# Redesigning an antibody Fv against a Dabb family protein

The target was a Dabb family protein from Trebonia sp.

Target sequence: MIRHTVLFKWAADATDEQKQTAATEVAKLPSIVPSIRAFASGPDAGFAERNSDFAVTADFDDEAGYFAYRDDPAHREIVQRYITPIAAQRAAVQYEF

Starting Fv, with the heavy and light chains each numbered sequentially: VH: EVQLQQSGAELVRPGASVKLSCTASGFTITNDEMHWVKQRPEQGLEWIGRIILPFGSQRYAPKFQDKATITADTSSNTAYLQLSSLTSEDTAVYYCTRLFYPRGGAFDYWGQGTTLTVSS VL: DIQMTQTTSSLSASLGDRVTISCRASQDIDGDLNWYQQKPDGTVKLLIYYASYLASGVPSRFSGSGSGTDYSLTISNLEQEDIATYFCQQQYLPFTTFGGGTKVEIK

Here is the predicted structure of the unmutated complex.
Amino acid sequence: MIRHTVLFKWAADATDEQKQTAATEVAKLPSIVPSIRAFASGPDAGFAERNSDFAVTADFDDEAGYFAYRDDPAHREIVQRYITPIAAQRAAVQYEF
Amino acid sequence: EVQLQQSGAELVRPGASVKLSCTASGFTITNDEMHWVKQRPEQGLEWIGRIILPFGSQRYAPKFQDKATITADTSSNTAYLQLSSLTSEDTAVYYCTRLFYPRGGAFDYWGQGTTLTVSS
Amino acid sequence: DIQMTQTTSSLSASLGDRVTISCRASQDIDGDLNWYQQKPDGTVKLLIYYASYLASGVPSRFSGSGSGTDYSLTISNLEQEDIATYFCQQQYLPFTTFGGGTKVEIK
């Protein structure tokens, strides 16, 4: 299986409403993208000062499932509408398990 | 049919301000992002900033933070670019464009451009 | 900030030639790369979005490719109407940036 994890740091000028809308819209992805086998997302809990602000984890059967997710038009629209406008940084990893 | 109609050419003196307009037809500006791009003579395209409606969320490239103000009027379906404290460095063509979110976000329609000349 | 580099600022080619224009990002942009055509009269239009998808109404002789940091635009059969300047643009981060442009001329 493939696990994709992405971490975001929000821009300093991102409003609480923008951050909440992003979280709500990202949470729709498992019902939209058929190749997702498991999904979790949420804001940082605040245990350390240097943490990122938001995380997404998605699991796929294989490489093809991950690329189908990555290239999915509905997924890409959500990213460009709700994430990209407020994301200052992102870091991602995909690993086998 | 999607169109972005920009205001006419401007000739202004250094130190003045100017407000350029961009009126959309064929879509409602609250559905997409409205962006502004600068092009100096014989130069490349330079992103100025954008506004996202209905919030009015603005973002600017660092070099335009104190130069440019982007606003919109949803009732007239029009975006505006105000430039302040004009210098010869502001002589350029200014384009408006929209960021179209379907299929991953791109500037799919551009205005015709507005020529601004700052002359002493 | 993500710097977009088009190392070739100008090129000349014959009608019917295959032309390839390169664009490099200063970091991985995960395919969030668009191509634009600016005609000599200043008219700008979208050619390619998300590295390789052809925009509506764009002739099939245009194609885009690449991933990570390296991208290219290809014109398979250069026509007179393709005389223009071509810009790449990243849409990966909120501070979108353009490449410097590549001017295509007929020799």

All structures and effects on binding described here were computed, so they are plausible estimates rather than measurements.

## Design 1

Light Tyr53→Ser was predicted to stabilize the complex and was carried into the parent sequence. Neither side chain at this CDR-L2 position steadily contacted the target. Nearby light Tyr50 gained a hydrogen bond to the backbone of target Arg70, suggesting an indirect benefit.

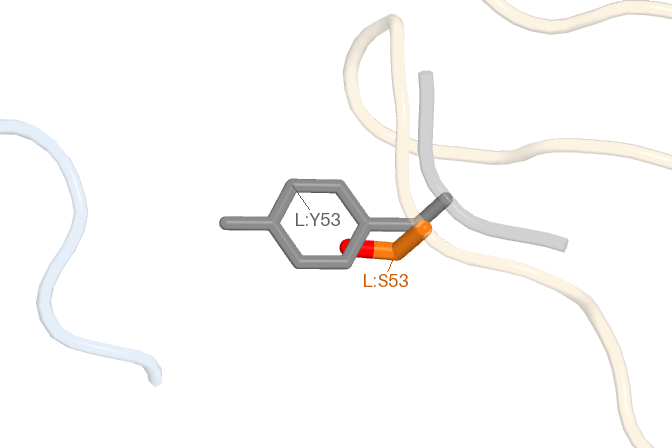
Light Tyr53→Ser, with the old side chain gray and the new one orange; target residues, blue in close-ups, are too distant to appear here. In every panel, a dashed line is a polar contact in that particular model; the text follows the consensus of the predictions, so the two can differ.

## Design 2

Heavy Pro54→Lys + Gly104→Ser made the modelled interaction much stronger, and both changes were kept. In CDR-H3, Gly104 had hydrogen-bonded through its backbone to target Gln80, whereas serine, which adds a small hydroxyl-bearing side chain, bonded to target Arg76.

In CDR-H2, Pro54 had made no steady contact and lysine only grazed target Glu17 and Tyr82. Its neighbor, heavy Phe55, gained packing against target Gln18, Thr21 and Tyr82, perhaps because removing proline freed the loop. Either change could have driven the gain.

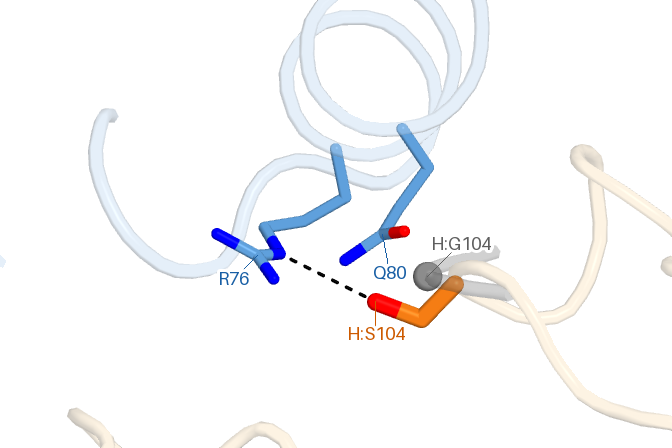
Heavy Gly104→Ser beside target Arg76 and Gln80.

## Design 3

Light Tyr92→Leu gave a far poorer predicted binder. This CDR-L3 tyrosine had packed against target Arg90 and hydrogen-bonded to it through the backbone. Leucine held no steady contact, and heavy Ser104 also lost its bond to target Arg76. An aromatic ring may suit arginine's flat guanidinium group better than a branched side chain does.

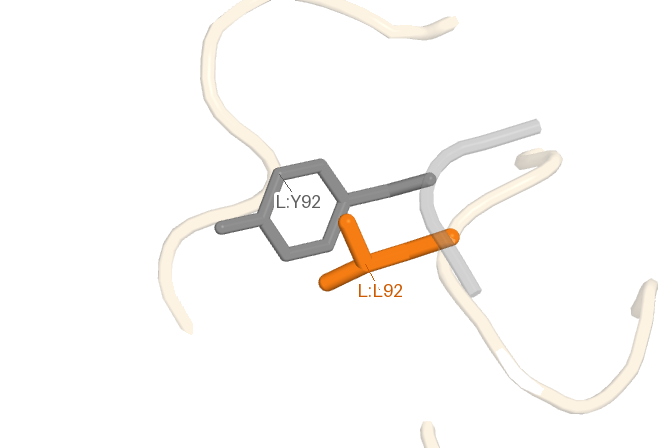
Light Tyr92→Leu, with the old binder overlaid on the new pose and no target residue close enough to draw.

## Design 4

Heavy Tyr101→Trp + heavy Ser104→Leu + light Asp32→Ser + light Leu93→Gln ranked far worse, and the Fv could not be placed reliably. In the parent sequence, heavy Tyr101 lay against target Glu77, Gln80 and Arg81, while light Asp32 formed a salt bridge with target Arg76. Removing that charge along with the heavy Ser104 hydroxyl may have left Arg76 short of polar partners.

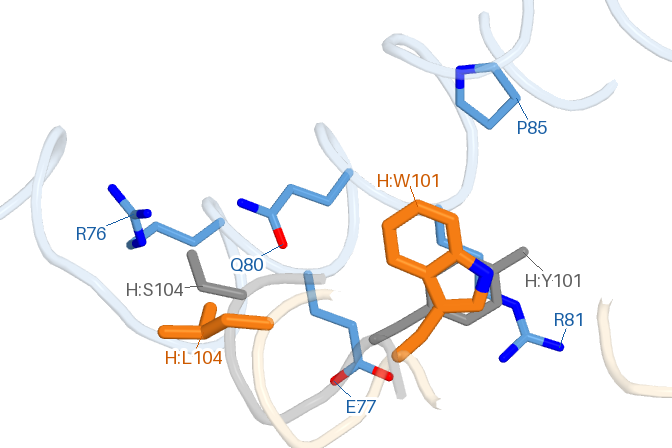
Heavy Tyr101→Trp + Ser104→Leu near target Arg76, Glu77, Gln80 and Arg81.

## Design 5

Heavy Ser57→Leu + light Leu93→Phe was expected to hurt badly. Heavy Ser57 had only brushed target Gln18, and light Leu93 had skimmed target Thr84, Ala87 and Ala88. Both replacements added hydrophobic bulk, but no dependable complex emerged, and such faint original contacts did not explain so large a loss.

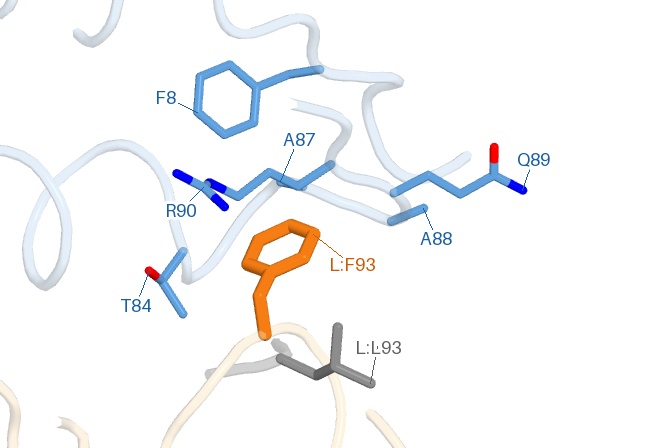
Light Leu93→Phe among target Phe8, Thr84 and Ala87 through Arg90.

## Design 6

Heavy Ser104→Asn + light Leu93→Tyr left predicted binding about the same and was not adopted. Asparagine preserved the hydrogen bond to target Arg76 and added packing there and on Gln80. Tyrosine settled against target Thr84, Ala87, Ala88 and Arg90, showing that an aromatic ring could fit.

Losses elsewhere may have offset this: heavy Phe55 left target Tyr82, and light Gln91 and Tyr92 lost their backbone hydrogen bonds to target Gln80 and Arg90, respectively.

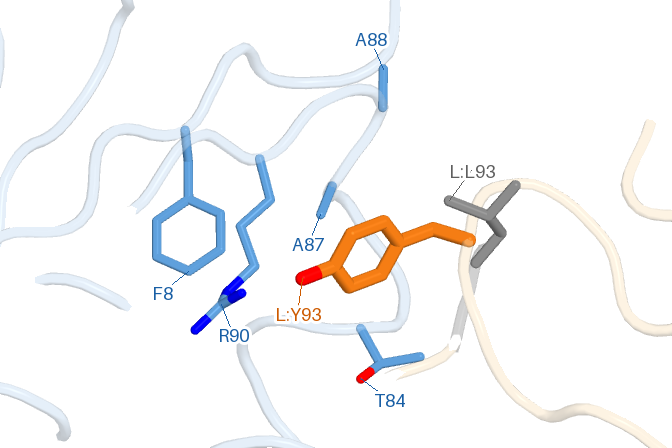
Light Leu93→Tyr with target Phe8, Thr84, Ala87, Ala88 and Arg90.

## Design 7

With heavy Pro102→Leu + heavy Gly105→Thr + light Gln91→Ala + light Tyr92→Trp, the modelled interaction became much weaker. Its geometry was uncertain, leaving only the old contacts as clues. Alanine removed the amide that had bonded to target Gln80, threonine added bulk near that same residue, and tryptophan enlarged the ring beside target Arg90.

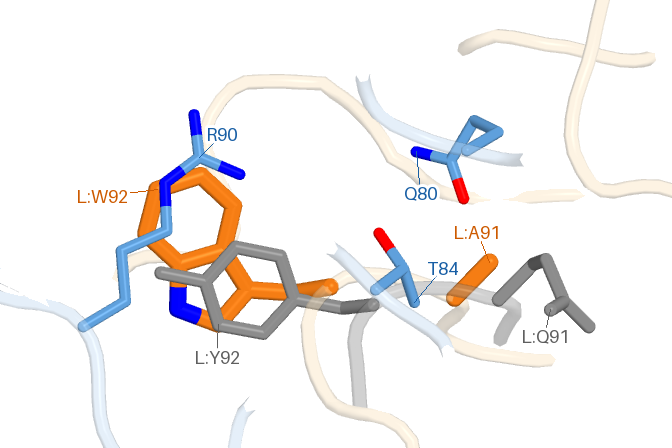
Light Tyr92→Trp + Gln91→Ala near target Gln80, Thr84 and Arg90.

## Design 8

Light Asp32→Asn + Tyr50→Asn + Gln91→His + Tyr92→Ile was predicted to destabilize the complex severely, with no trustworthy binding mode. Light Tyr50 had hydrogen-bonded to target Asp71 and rested against Asp71 and Arg76, a reach asparagine probably could not match. Neutralizing light Asp32 also ruled out its salt bridge, though no single change could be blamed.

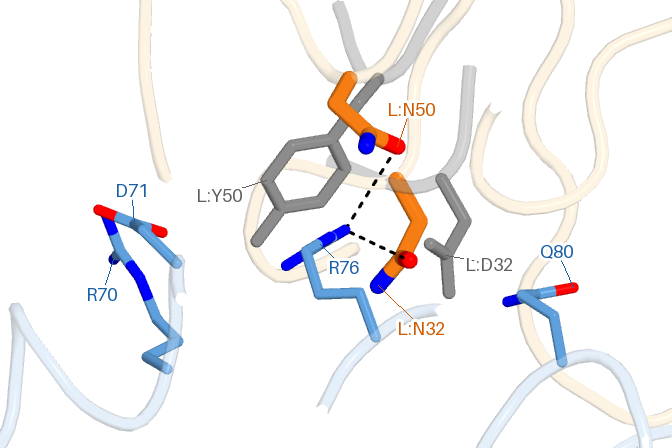
Light Tyr50→Asn + Asp32→Asn facing target Arg70, Asp71, Arg76 and Gln80.

## Design 9

Heavy Phe55→Tyr + light Leu93→Met ranked worse than the parent sequence. Tyrosine retained phenylalanine's packing against target Glu17 and Gln18 but lost Thr21 and Tyr82, perhaps because its hydroxyl was awkward to accommodate. Methionine made only glancing contact with target Ala88 and Gln89, and light Pro94 came away from target Pro85, so either change may have contributed.

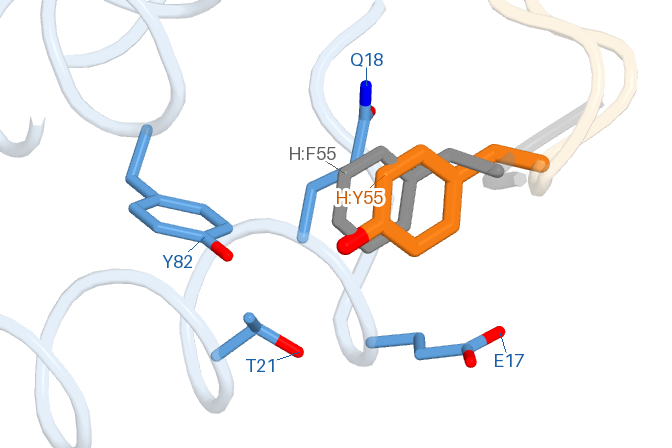
Heavy Phe55→Tyr beside target Glu17, Gln18, Thr21 and Tyr82.

## Design 10

Heavy Ser57→Met + heavy Tyr101→Leu + heavy Gly105→Phe + light Leu93→Pro produced a much poorer predicted binder whose position was unresolved. Leucine lacked the broad ring that heavy Tyr101 had laid against the target helix. Phenylalanine may also have crowded target Gln80, which heavy Gly105 had just reached.

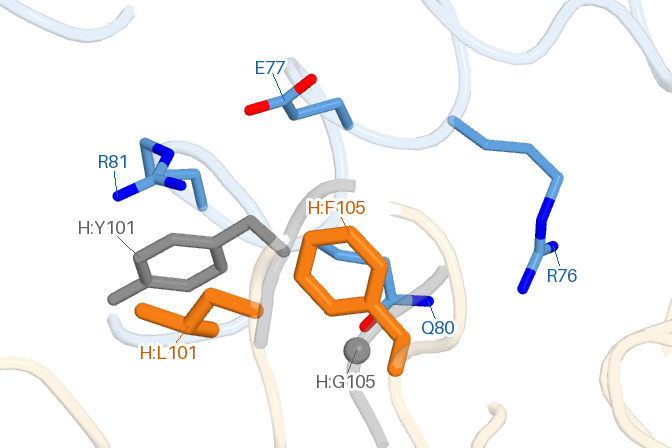
Heavy Tyr101→Leu + Gly105→Phe along target Arg76, Glu77, Gln80 and Arg81.

## Design 11

Heavy Arg50→His + light Gln91→Asp ranked far worse and yielded no reliable arrangement. Heavy Arg50 had lightly touched target Pro85, while light Gln91 had bonded to target Gln80 through both backbone and side chain. Both replacements shortened a side chain and shifted the charge toward negative, which may have disturbed this part of the interface.

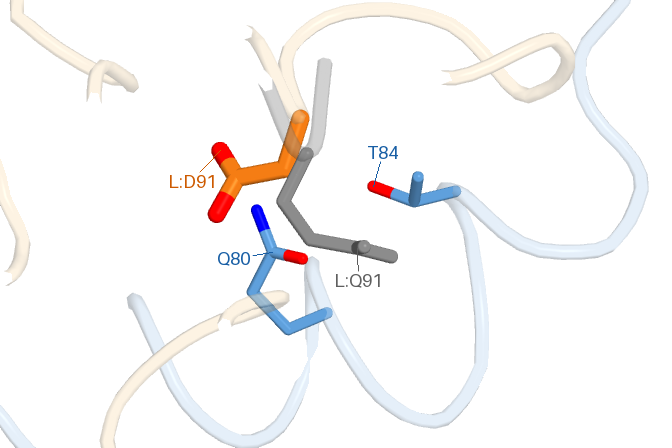
Light Gln91→Asp next to target Gln80 and Thr84.

## Design 12

After heavy Phe55→Arg + Gly105→Phe, the modelled interaction weakened sharply, and the new contacts could not be established. A flexible, charged arginine was probably a poor substitute for the ring against target Thr21 and Tyr82, even with acidic Glu17 nearby. Bulk at heavy position 105 was again a possible cause.

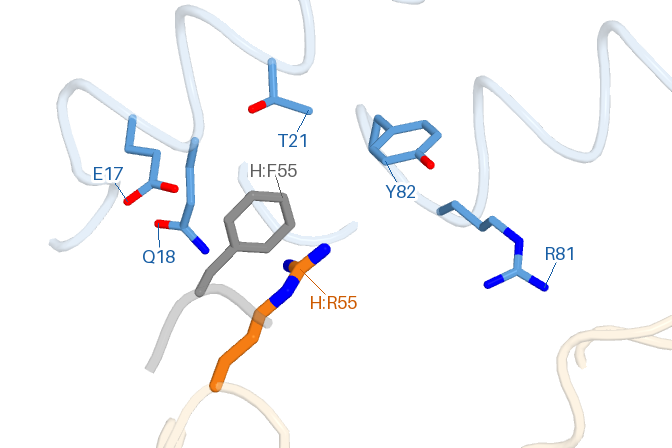
Heavy Phe55→Arg among target Glu17, Gln18, Thr21, Arg81 and Tyr82.

## Design 13

Heavy Phe55→Val + heavy Arg59→Thr + heavy Gly105→Ala + light Tyr50→Ile was expected to hurt greatly, and no convincing complex formed. Heavy Arg59 had made a salt bridge with target Asp13 and a hydrogen bond to the backbone of target Pro85. Losing its charge, together with a contacting ring from each chain, plausibly removed too much support.

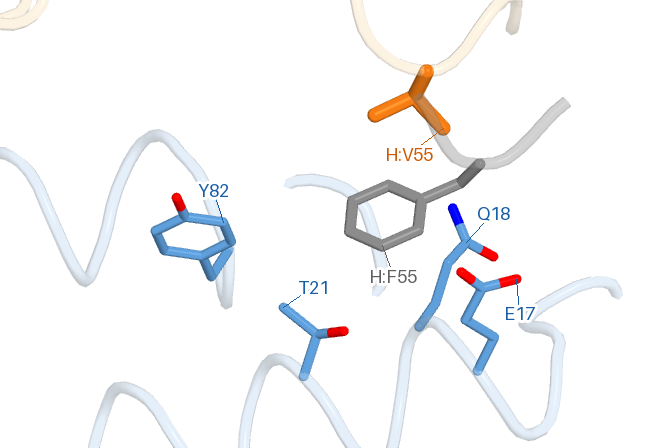
Heavy Phe55→Val with target Glu17, Gln18, Thr21 and Tyr82.

## Design 14

Heavy Glu33→Ile + Ile52→Thr was predicted to destabilize the complex substantially, leaving its orientation in doubt. Heavy Ile52 had rested on target Pro85, a nonpolar ring that smaller, more polar threonine might cover less well. Heavy Glu33, in CDR-H1, had only skirted target Gln80 and Pro85, so its share was unclear.

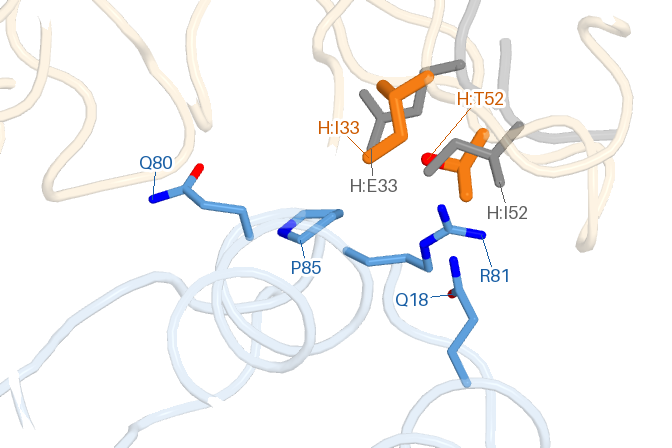
Heavy Glu33→Ile + Ile52→Thr near target Gln18, Gln80, Arg81 and Pro85.

## Design 15

Heavy Ser57→Tyr + heavy Arg103→Leu + light Gln91→Asn + light Pro94→Ala gave a better predicted binder and became the parent sequence. Where serine had hardly reached the target, heavy Tyr57 hydrogen-bonded to target Asp13 and packed against Asp13 and Gln18.

Light Pro94 had leaned on target Pro85 and Ala87. Alanine packed against target Pro85 and Ile86 and made backbone-to-backbone hydrogen bonds with Thr84 and Ala87, plausibly helped by the backbone NH that proline lacks. Light Asn91 kept only the backbone bond to target Gln80, and heavy position 103 had no steady contact before or after.

Elsewhere, light Asp30 gained a salt bridge with target Arg70, while heavy Asn31 and Arg59 lost hydrogen bonds to target Arg81 and Pro85, respectively. The credit belonged to the whole set.

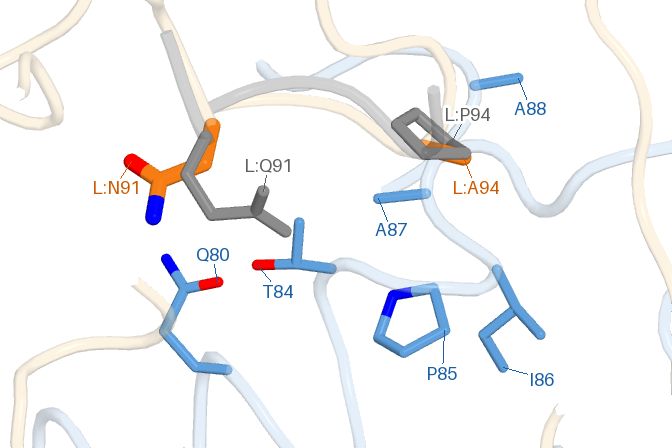
Light Pro94→Ala + Gln91→Asn beside target Gln80 and Thr84 through Ala88.

## Design 16

Heavy Arg50→Gln + heavy Phe55→Ile + heavy Tyr101→Gly + light Asp32→Ser ranked far worse, without a credible placement on the target. The changes stripped aromatic rings from the target's helices and removed the carboxylate that by now bridged target Arg76 and Arg90. Any of those losses could have mattered.

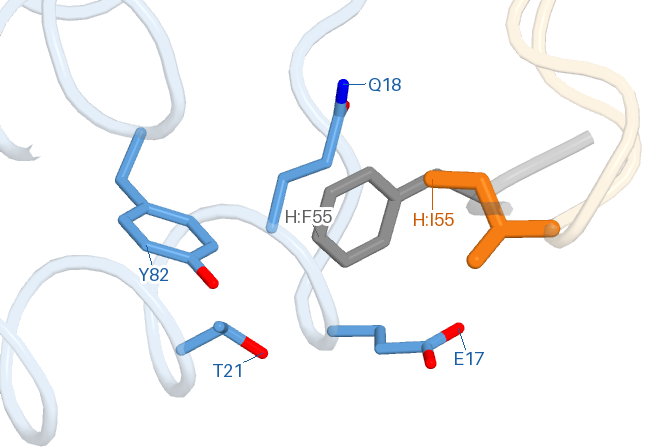
Heavy Phe55→Ile, overlaid on the earlier design's pose, with target Glu17, Gln18, Thr21 and Tyr82.

## Design 17

Heavy Pro102→Ala + light Thr96→Ile was expected neither to help nor to hurt, so the parent sequence stood. Proline's packing against target Glu77 dwindled to a faint touch with alanine, and neither residue at light position 96 steadily met the target. That proline contact therefore seemed dispensable.

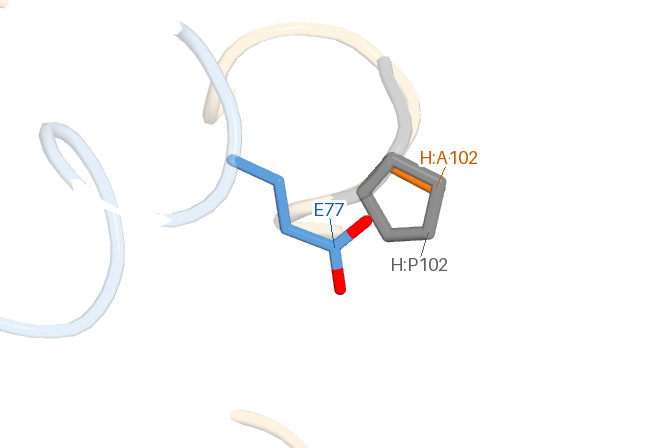
Heavy Pro102→Ala next to target Glu77.

## Design 18

Heavy Gln58→Ile + heavy Ser104→Gly + light Asn91→His + light Tyr92→Leu made the modelled interaction far weaker. Glycine traded the hydrogen bond to target Arg76 for its earlier backbone bond to Gln80. Isoleucine lost a marginal contact with target Asp13, and heavy Phe55 withdrew from target Glu17, Gln18 and Thr21.

Light His91 retained the backbone bond to target Gln80, and this time light Leu92 did pack against target Arg90. The lost contacts pointed toward the heavy chain, although light Tyr92→Leu alone had already ranked far worse.

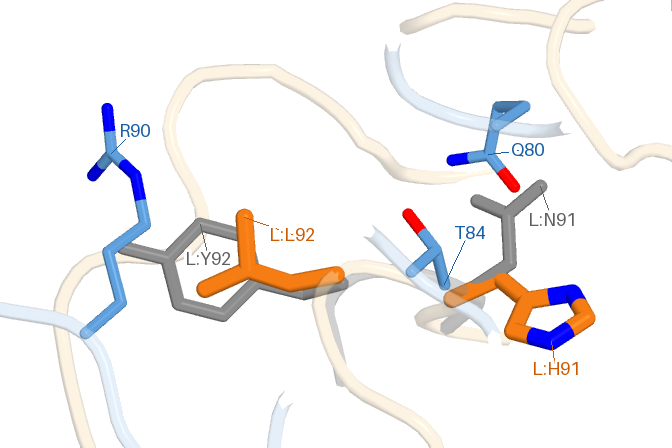
Light Tyr92→Leu + Asn91→His near target Gln80, Thr84 and Arg90.

## What the predictions favored

Design 15 was the best overall, with a confidently modelled interface, and ranked far better than the start. It carried heavy Pro54→Lys + Ser57→Tyr + Arg103→Leu + Gly104→Ser and light Tyr53→Ser + Gln91→Asn + Pro94→Ala.

Final sequence: VH: EVQLQQSGAELVRPGASVKLSCTASGFTITNDEMHWVKQRPEQGLEWIGRIILKFGYQRYAPKFQDKATITADTSSNTAYLQLSSLTSEDTAVYYCTRLFYPLSGAFDYWGQGTTLTVSS VL: DIQMTQTTSSLSASLGDRVTISCRASQDIDGDLNWYQQKPDGTVKLLIYYASSLASGVPSRFSGSGSGTDYSLTISNLEQEDIATYFCQQNYLAFTTFGGGTKVEIK

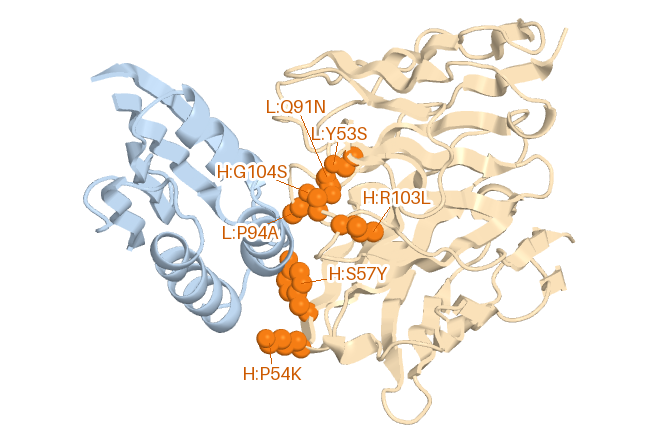
The final complex, with the target pale blue, the binder pale orange and side chains that differ from the start as orange spheres.

The predictions favored aromatic rings across the site: heavy Phe55 against target Glu17, Gln18, Thr21 and Tyr82; heavy Tyr101 along target Glu77, Gln80 and Arg81; light Tyr50 at target Asp71 and Arg76; and light Tyr92 on target Arg90. Only the last was tested by a lone change.

They also favored complementary charges and polar partners. Light Asp30 and Asp32 met the target's Arg70, Arg76 and Arg90, while serine or asparagine at heavy position 104 bonded to Arg76. Heavy Tyr57 and Arg59 engaged target Asp13. The target loop around Pro85 was suited by nonpolar heavy Ile52 and a small residue with a free backbone NH at light position 94.

Designs that replaced those key rings, neutralized light Asp32 or enlarged heavy Gly105 all ranked worse. Most carried other changes too, but these were the moves the predictions most consistently argued against.